Student: The site on ribosome-binding factor A has a loop tyrosine that several side chains of a 77-residue minibinder gather around.

The target is: MPNIRYDRINEEVKKTISEIVREMKDPRISPMTTISSAEVTNDQKIAKVKVSVYDEDDAVRNGTVDALNRAAGFIRHELGQRMELRALPQLKFTLDTSIEYSAHIAKIIESLHSRDKKSDE

The starting binder is: HNLSEDTRRQLLMKLRIYERMVRKFAPQATEKLRELGRYIEKVRRGETSDAAIRELLEFLRQYHPGFADFIETFLAQ

Here is the predicted structure of the unmutated complex.
Amino acid sequence: MPNIRYDRINEEVKKTISEIVREMKDPRISPMTTISSAEVTNDQKIAKVKVSVYDEDDAVRNGTVDALNRAAGFIRHELGQRMELRALPQLKFTLDTSIEYSAHIAKIIESLHSRDKKSDE
Amino acid sequence: HNLSEDTRRQLLMKLRIYERMVRKFAPQATEKLRELGRYIEKVRRGETSDAAIRELLEFLRQYHPGFADFIETFLAQ
């Protein structure tokens, strides 16, 4: 049976990693950064961590994710100190682009509604 | 009361960076960019009362809920 506790673990891992990253004050990590999600794999060996970086500069976005992955061992150690996990997963950080897609989709819908009104004339 | 000067400056910087991101990824969103510019100008002028911030957050949530959450968390520190 699925255990609701695994969903709670993902949310708690997300929150804890967010706190750790904020406390690091690493200049290689953009201050415009949030942890969007964390997902621990079924075998609990890996936590896939999605990162939003609110900046148009690809170097800032990619550099932030790169810095997080380079610090993954430190972040993992801190996670283990703050959470009671049966297995402490390796962390893998990737860039989250979903927020850009949500904004883009909303504007496309608004644009289609404007076109519909204009063509009715 | 309005935000402290330091918080206002930080908020302004974050909004301007976000504005550039919107221009890059959603350049056709001209109405959104115009509205965002209005809110940025309000923050620049010091219009940062609780009501003004609530309006800003509602605008951001409409289009970019993740960024709205980011700003809200920043302001709660």
């Amino acid at each position: 049976m699925p255990n609701i506790r695994y969903d709670r673990i993902n949310e708690e891992v997300k929150k804890t990693i967010s706190e750790i990253v904020r406390e690091m004050k690493d200049p290689r990590i953009s201050p415009m950064t949030t942890i969007s999600s964390a997902e621990v794999t079924n075998d609990q060996k890996i936590a896939k961590v999605k990162v939003s970086v609110y900046d148009e500069d690809d170097a800032v976005r990619n550099g932030t994710v790169d810095a997080l992955n380079r610090a993954a061992g430190f972040i993992r150690h801190e996670l283990g100190q703050r959470m009671e996990l049966r297995a402490l997963p390796q962390l893998k950080f990737t860039l989250d682009t979903s927020i850009e897609y949500s904004a883009h989709i909303a504007k496309i819908i608004e644009s289609l509604h404007s076109r519909d009104k204009k063509s009715d004339e | 009361h309005n935000l402290s000067e330091d918080t206002r400056r930080q908020l302004l910087m974050k909004l301007r960076i976000y504005e550039r991101m919107v221009r890059k990824f959603a350049p056709q969103a001209t109405e959104k960019l115009r509205e965002l510019g209005r809110y940025i100008e309000k923050v620049r002028r010091g219009e940062t009362s609780d009501a003004a911030i609530r309006e800003l957050l509602e605008f951001l949530r409409q289009y970019h809920p993740g960024f709205a959450d980011f700003i809200e968390t920043f302001l709660a520190q």

How do they meet?

Tutor: Every structure and outcome here is computed rather than measured. That tyrosine is the target's Tyr54, touched by binder Met21 from helix 1 and Phe67 and Phe70 from helix 4. Nearby, the target offers nonpolar surface at Met32 and Ile99, and a charged patch of Asp55, Glu56, Asp58 and Arg61. Each mutant is built on the current lead, the best design so far, and compared with it.

Student: Binder Met21 lies against target Tyr54, Asp55 and Glu56, and Phe67 against Tyr54. What does M21L/F67V do?

Tutor: It is far inferior to the starting design by the score, and has no reliable bound arrangement. Both replacements are hydrophobic but shorter, so they may fit Tyr54 poorly, though their effects cannot be separated.

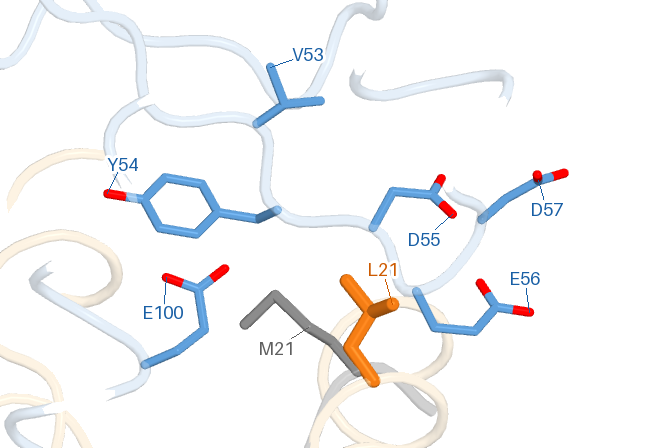
M21L is overlaid on the earlier pose near target Tyr54, Asp55 and Glu56, with the old side chain gray, the new one orange and target residues blue. Each close-up shows one of several predicted models, with close polar atoms joined by dashes; the text counts only contacts that most of the models share.

Student: What about M21N alone, changing the same neighbour of Tyr54, Asp55 and Glu56?

Tutor: The modelled interaction gets much weaker, and the binder cannot be placed with confidence. A short polar amide is probably a poor substitute for methionine's nonpolar surface beside the tyrosine ring.

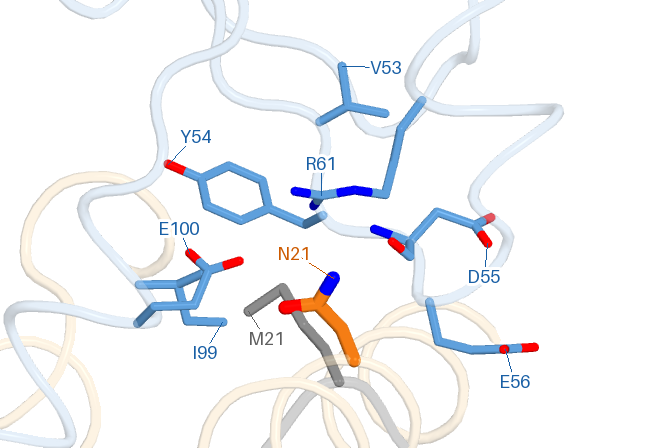
M21N is shown with target Tyr54, Asp55, Glu56 and Ile99.

Student: Binder Asp69, in helix 4, has no consistent target contact. How does D69E fare?

Tutor: It is superior by the score and becomes the current lead. Glu69 has no consistent partner in this model either, although binder Phe70 gains contact with target Pro31. The contacts do not clearly explain the improvement.

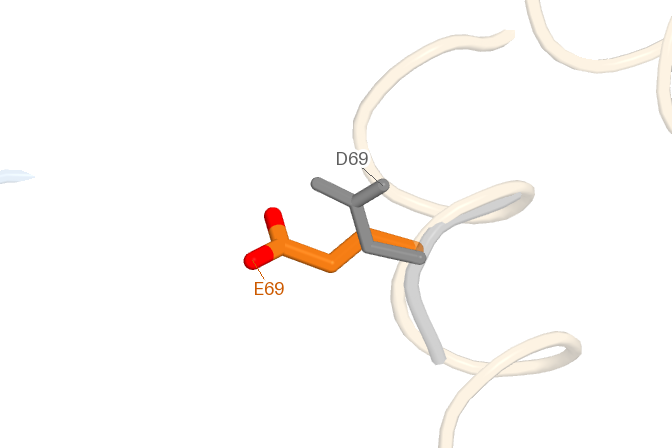
D69E is shown with the old binder overlaid on the new pose and no target residue near enough to draw.

Student: Binder Ala26, in a loop, grazes target Ile99 and Ala103, while Phe70 covers Pro31, Met32, Thr34 and Tyr54. What happens with A26W/F70Y?

Tutor: The score is about level, so neither mutation is kept. Trp26 rests on target Ile99, Ser102, Ala103 and Ala106, and binder Val22 reaches Ile99. Tyr70 loses Pro31 but keeps the rest. The extra contact may add little, or the mutations may offset each other.

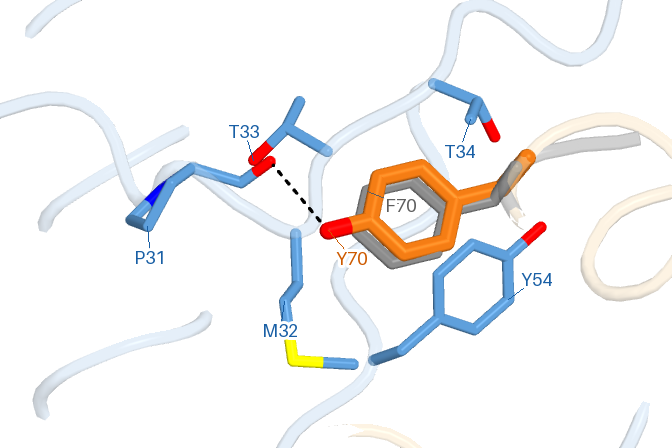
F70Y is shown with target Pro31, Met32, Thr34 and Tyr54.

Student: In helix 1, binder Ile17 touches target Met32 and Asp55, and Met21 now touches Tyr54, Asp55 and Ile99. What about I17S/M21F?

Tutor: The modelled interaction gets stronger, and both mutations join D69E in the current lead. Ser17 still touches Met32 and hydrogen-bonds to the Tyr54 backbone, Phe21 keeps methionine's partners, and binder Phe70 adds target Thr33. A rigid ring may fill the space between Tyr54 and Ile99 better, and the hydrogen bond may help, but neither mutation can take the credit alone.

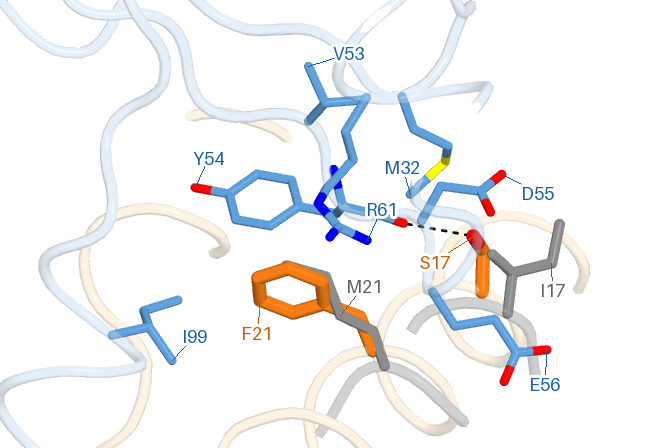
I17S/M21F is shown with target Met32, Tyr54, Asp55 and Ile99.

Student: And F21K, replacing that ring beside Tyr54, Asp55 and Ile99?

Tutor: By the score it is far inferior, and no dependable complex emerges. Despite the acidic residues nearby, lysine probably puts charge where nonpolar packing is needed, which agrees with the asparagine result.

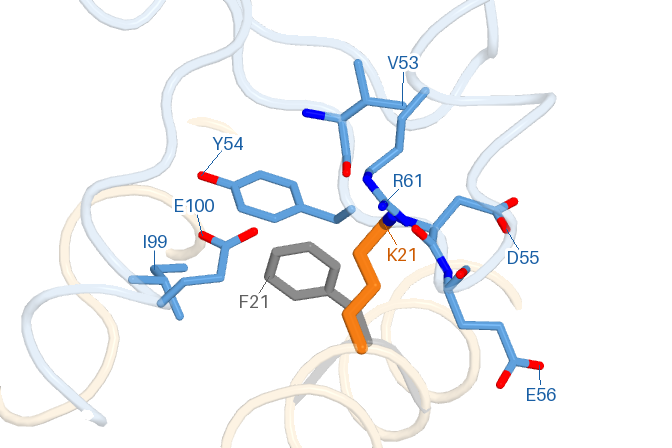
F21K is overlaid on the earlier pose near target Tyr54, Asp55 and Ile99.

Student: In the current lead, binder Glu69 forms a salt bridge with target Lys14, and Phe70 covers Met32, Thr33, Thr34 and Tyr54. What does E69V/F70V give?

Tutor: The modelled interaction is about as strong as before, and the lead stays. Val69 only brushes Thr34, Val70 keeps Met32 and Tyr54, and binder Phe67 gains Met32. Binder Ser17 loses Met32, and both Ser17 and Gly66 lose their hydrogen bonds to Tyr54. Rearranged nonpolar packing may compensate for those losses.

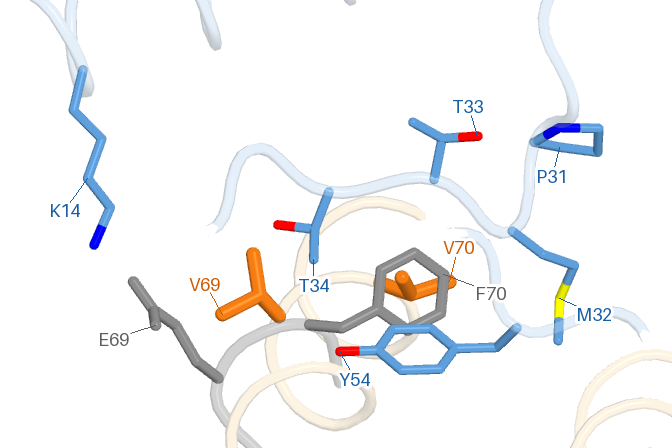
E69V/F70V is shown with target Lys14, Met32, Thr34 and Tyr54.

Student: The binder's own Lys14, in helix 1, leans on target Met32. Phe67 meets Tyr54 through packing and a backbone hydrogen bond. How does K14I/F67V compare?

Tutor: It is inferior by a wide margin in the score, with no trustworthy placement of the binder. Both mutants containing F67V fare badly, which suggests that the ring matters, but each carries a second mutation.

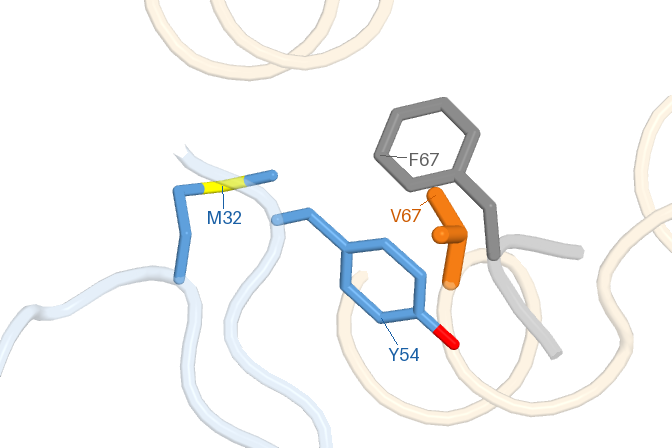
F67V is shown with target Met32 and Tyr54.

Student: F67L/F70G changes that Tyr54 partner and the ring spanning target Met32, Thr33, Thr34 and Tyr54. What follows?

Tutor: A much weaker modelled interaction. Leu67 still touches Tyr54, joined by binder His64, but Gly70 has no lasting contact. Binder Gly66 loses its hydrogen bond to Tyr54, and Gln28 leaves target Lys107. Glycine removes packing that valine partly preserves and may loosen helix 4, though Leu67 could also contribute.

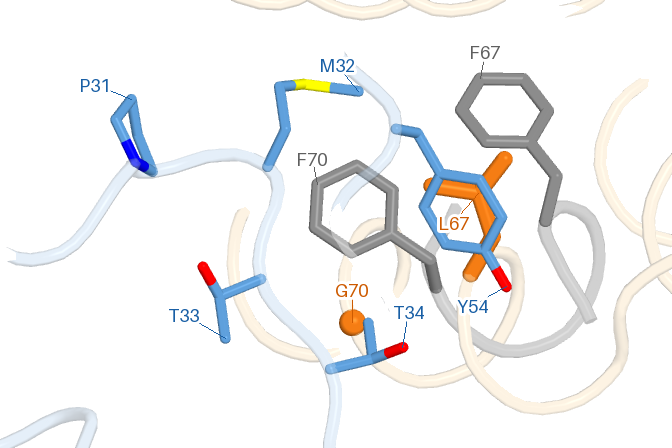
F67L/F70G is shown with target Met32, Thr33, Thr34 and Tyr54.

Student: Binder Phe25, in helix 1, sits against target Arg61 and Glu100. What if it changes along with Phe67 at Tyr54, in F25N/F67Y?

Tutor: That mutant is far inferior by the score. Tyr67 keeps the packing and backbone hydrogen bond with Tyr54, while Asn25 keeps Glu100 but loses Arg61. Binder His64 gains Ile99, and binder Lys24 is no longer near the like charge of Arg61. Losing the ring against arginine is a plausible cost, but the added hydroxyl at 67 may also be unfavorable.

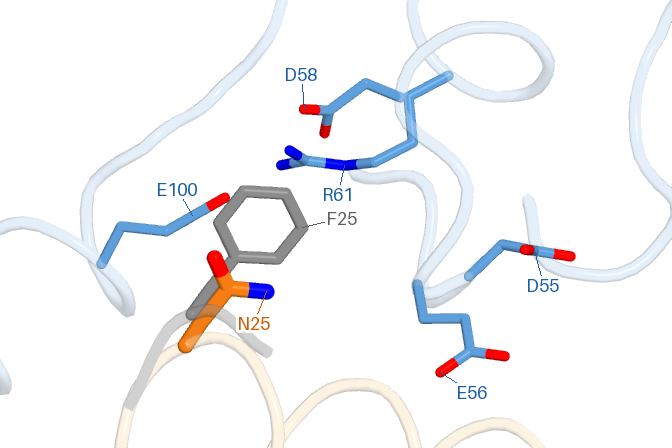
F25N is shown with target Asp58, Arg61 and Glu100.

Student: What about F67R/E69Y, at the binder residues that meet target Tyr54 and Lys14?

Tutor: The modelled interaction weakens sharply, leaving the binding arrangement uncertain. Arginine may bring a poorly tolerated charge beside Tyr54, and tyrosine cannot form the salt bridge. Since the mutant containing Val69 holds level without that bridge, Arg67 is the likelier cause.

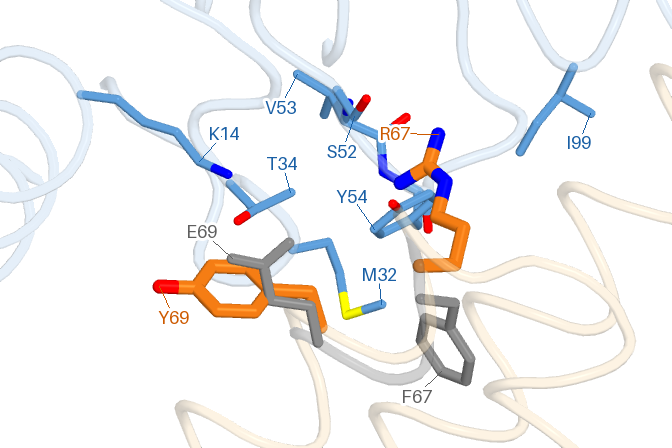
F67R/E69Y is overlaid on the earlier pose near target Lys14, Met32 and Tyr54.

Student: Binder Gln28, in a loop, touches target Lys107, and the backbone of Gly66, in helix 4, hydrogen-bonds to Tyr54. How does Q28M/G66W do?

Tutor: It comes out inferior by the score. Met28 retains Lys107, Trp66 hydrogen-bonds to the backbone of target Ser36 in place of the Tyr54 link, and Phe70 loses Thr33. A bulky ring replacing glycine may shift helix 4, although Met28 could share the cost.

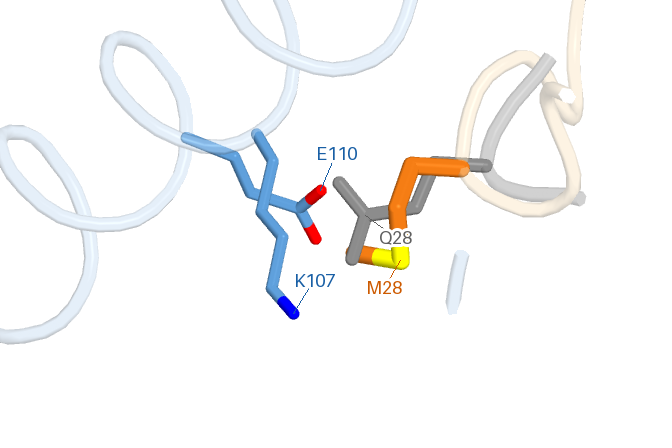
Q28M is shown with target Lys107 and Glu110.

Student: E69D restores the starting residue where Glu69 pairs with target Lys14. What is the effect?

Tutor: The score hardly moves, and Glu69 stays. The shorter aspartate has no regular partner, so the salt bridge seems to add little. The contacts do not explain why glutamate helps in the starting design but makes little difference here.

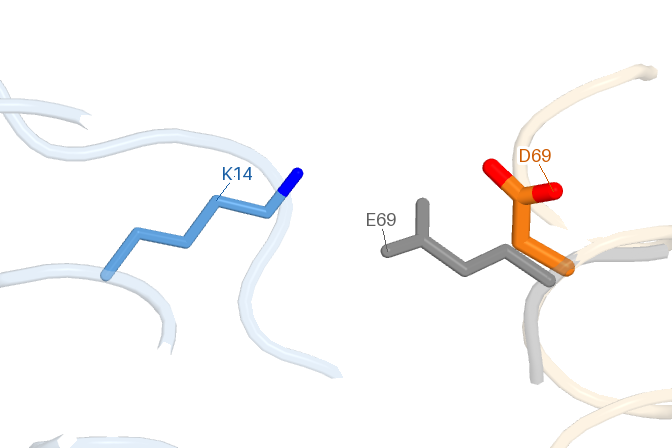
E69D is shown with target Lys14.

Student: And E69Q, which keeps the length but removes the charge facing Lys14?

Tutor: The modelled interaction is essentially unchanged, so the lead stands. Gln69 makes no persistent contact, while binder Gln28 gains a hydrogen bond to the backbone of target Ala103. Again, the charge at 69 appears dispensable.

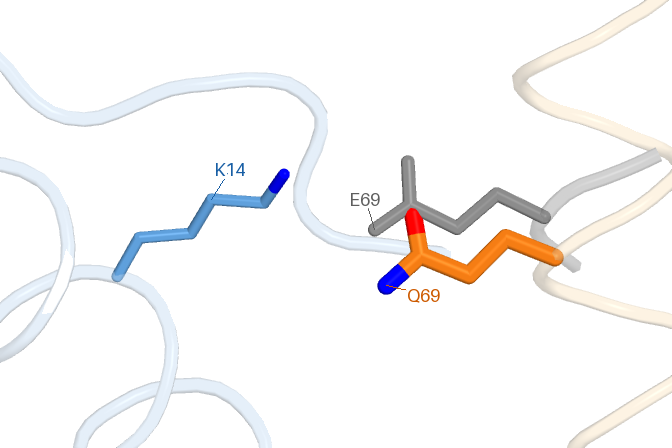
E69Q is shown with target Lys14.

Student: What does Q28W do to the loop residue resting on target Lys107?

Tutor: It makes the modelled interaction weaker, even though Trp28 touches Ala103 as well as Lys107. The contacts give no clear reason, but this loop position may prefer a polar side chain, which would also fit the mutant containing Met28.

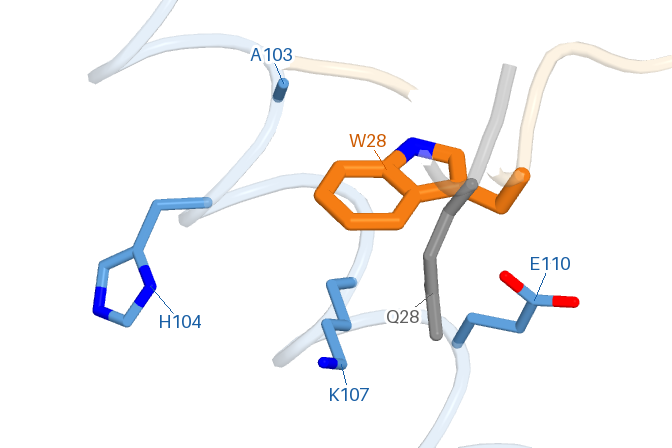
Q28W is shown with target Ala103, His104, Lys107 and Glu110.

Student: Binder Arg20, in helix 1, lies against target Glu56 in a salt bridge, and Phe25 meets Arg61 and Glu100. What about R20E/F25L?

Tutor: The pair is inferior by the score. Glu20 still touches Glu56 but loses the salt bridge, Leu25 keeps both partners, and binder Phe21 gains Arg61. Setting one acid against another probably costs something, though the loss of the ring at 25 may too.

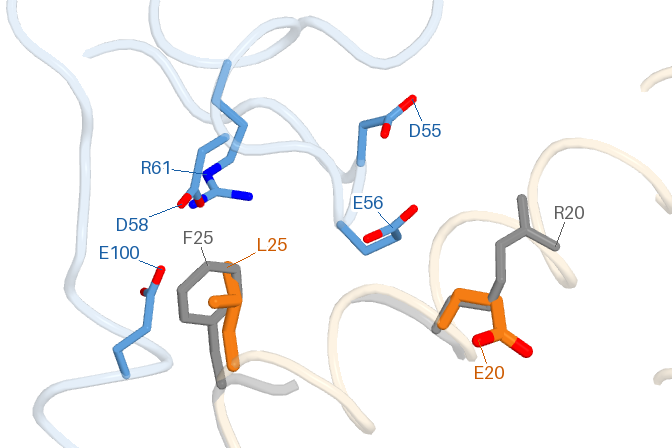
R20E/F25L is shown with target Glu56, Arg61 and Glu100.

Student: How does F25Y/F67D fare, changing the rings against target Arg61 and Glu100 and against Tyr54?

Tutor: The modelled interaction gets far weaker. Tyr25 keeps its partners, adds Glu56, and hydrogen-bonds to Asp58, Arg61 and the Glu56 backbone. Asp67 touches and hydrogen-bonds to Tyr54. Binder Lys24 is no longer close to Arg61, but Gly66 loses its Tyr54 bond and Phe70 loses Thr33. The new hydrogen bonds probably cannot repay replacing a ring with a charge at 67, though neither mutation is tested alone.

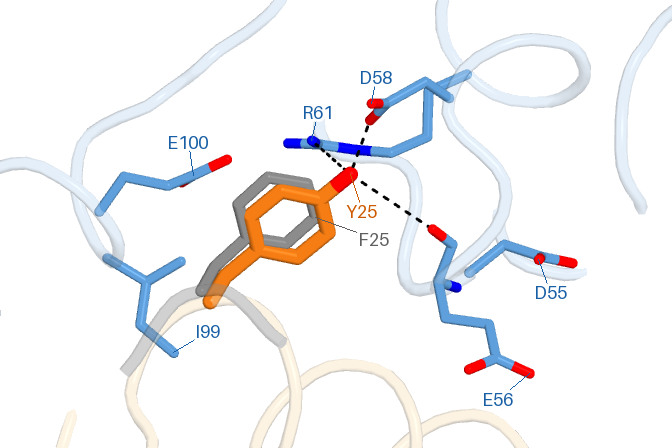
F25Y is shown with target Glu56, Asp58, Arg61 and Glu100.

Student: Which design is best overall?

Tutor: The one carrying I17S/M21F/D69E, which is far superior to the start by the score and has a confidently predicted interface.

Its sequence is: HNLSEDTRRQLLMKLRSYERFVRKFAPQATEKLRELGRYIEKVRRGETSDAAIRELLEFLRQYHPGFAEFIETFLAQ

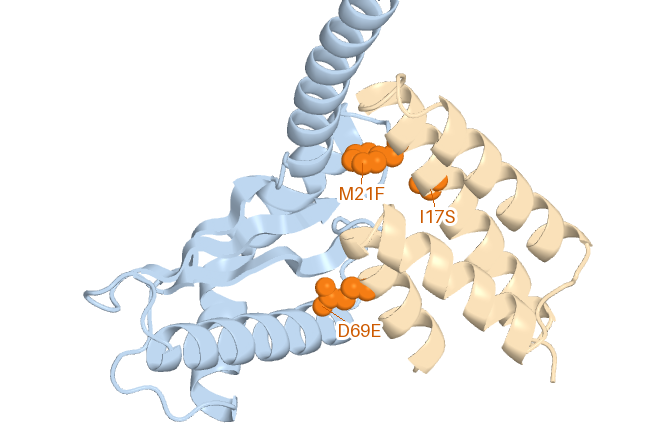
The whole final complex is shown with the target pale blue, the binder pale orange and the side chains that differ from the start as orange spheres.

Student: What does this target want from a binder?

Tutor: The predictions favor nonpolar packing around target Tyr54, with phenylalanine at binder positions 21 and 67 and a hydrophobic side chain at 70 reaching Met32. Every mutant that changes Phe67 fares much worse, though always with another mutation present. Small residues, Ser17 and Gly66, supply hydrogen bonds to Tyr54 in the best design. Around this core, the predictions favor keeping Arg20 against target Glu56, Phe25 against Arg61 and Glu100, and Gln28 beside Lys107, while position 69 accepts several side chains.

They argue against polar or charged residues at 21 and tryptophan at 28. Less directly, they discourage charge or a smaller side chain at 67, an acid at 20, bulk at 66 and glycine at 70. Extra contacts alone do not ensure stronger predicted binding.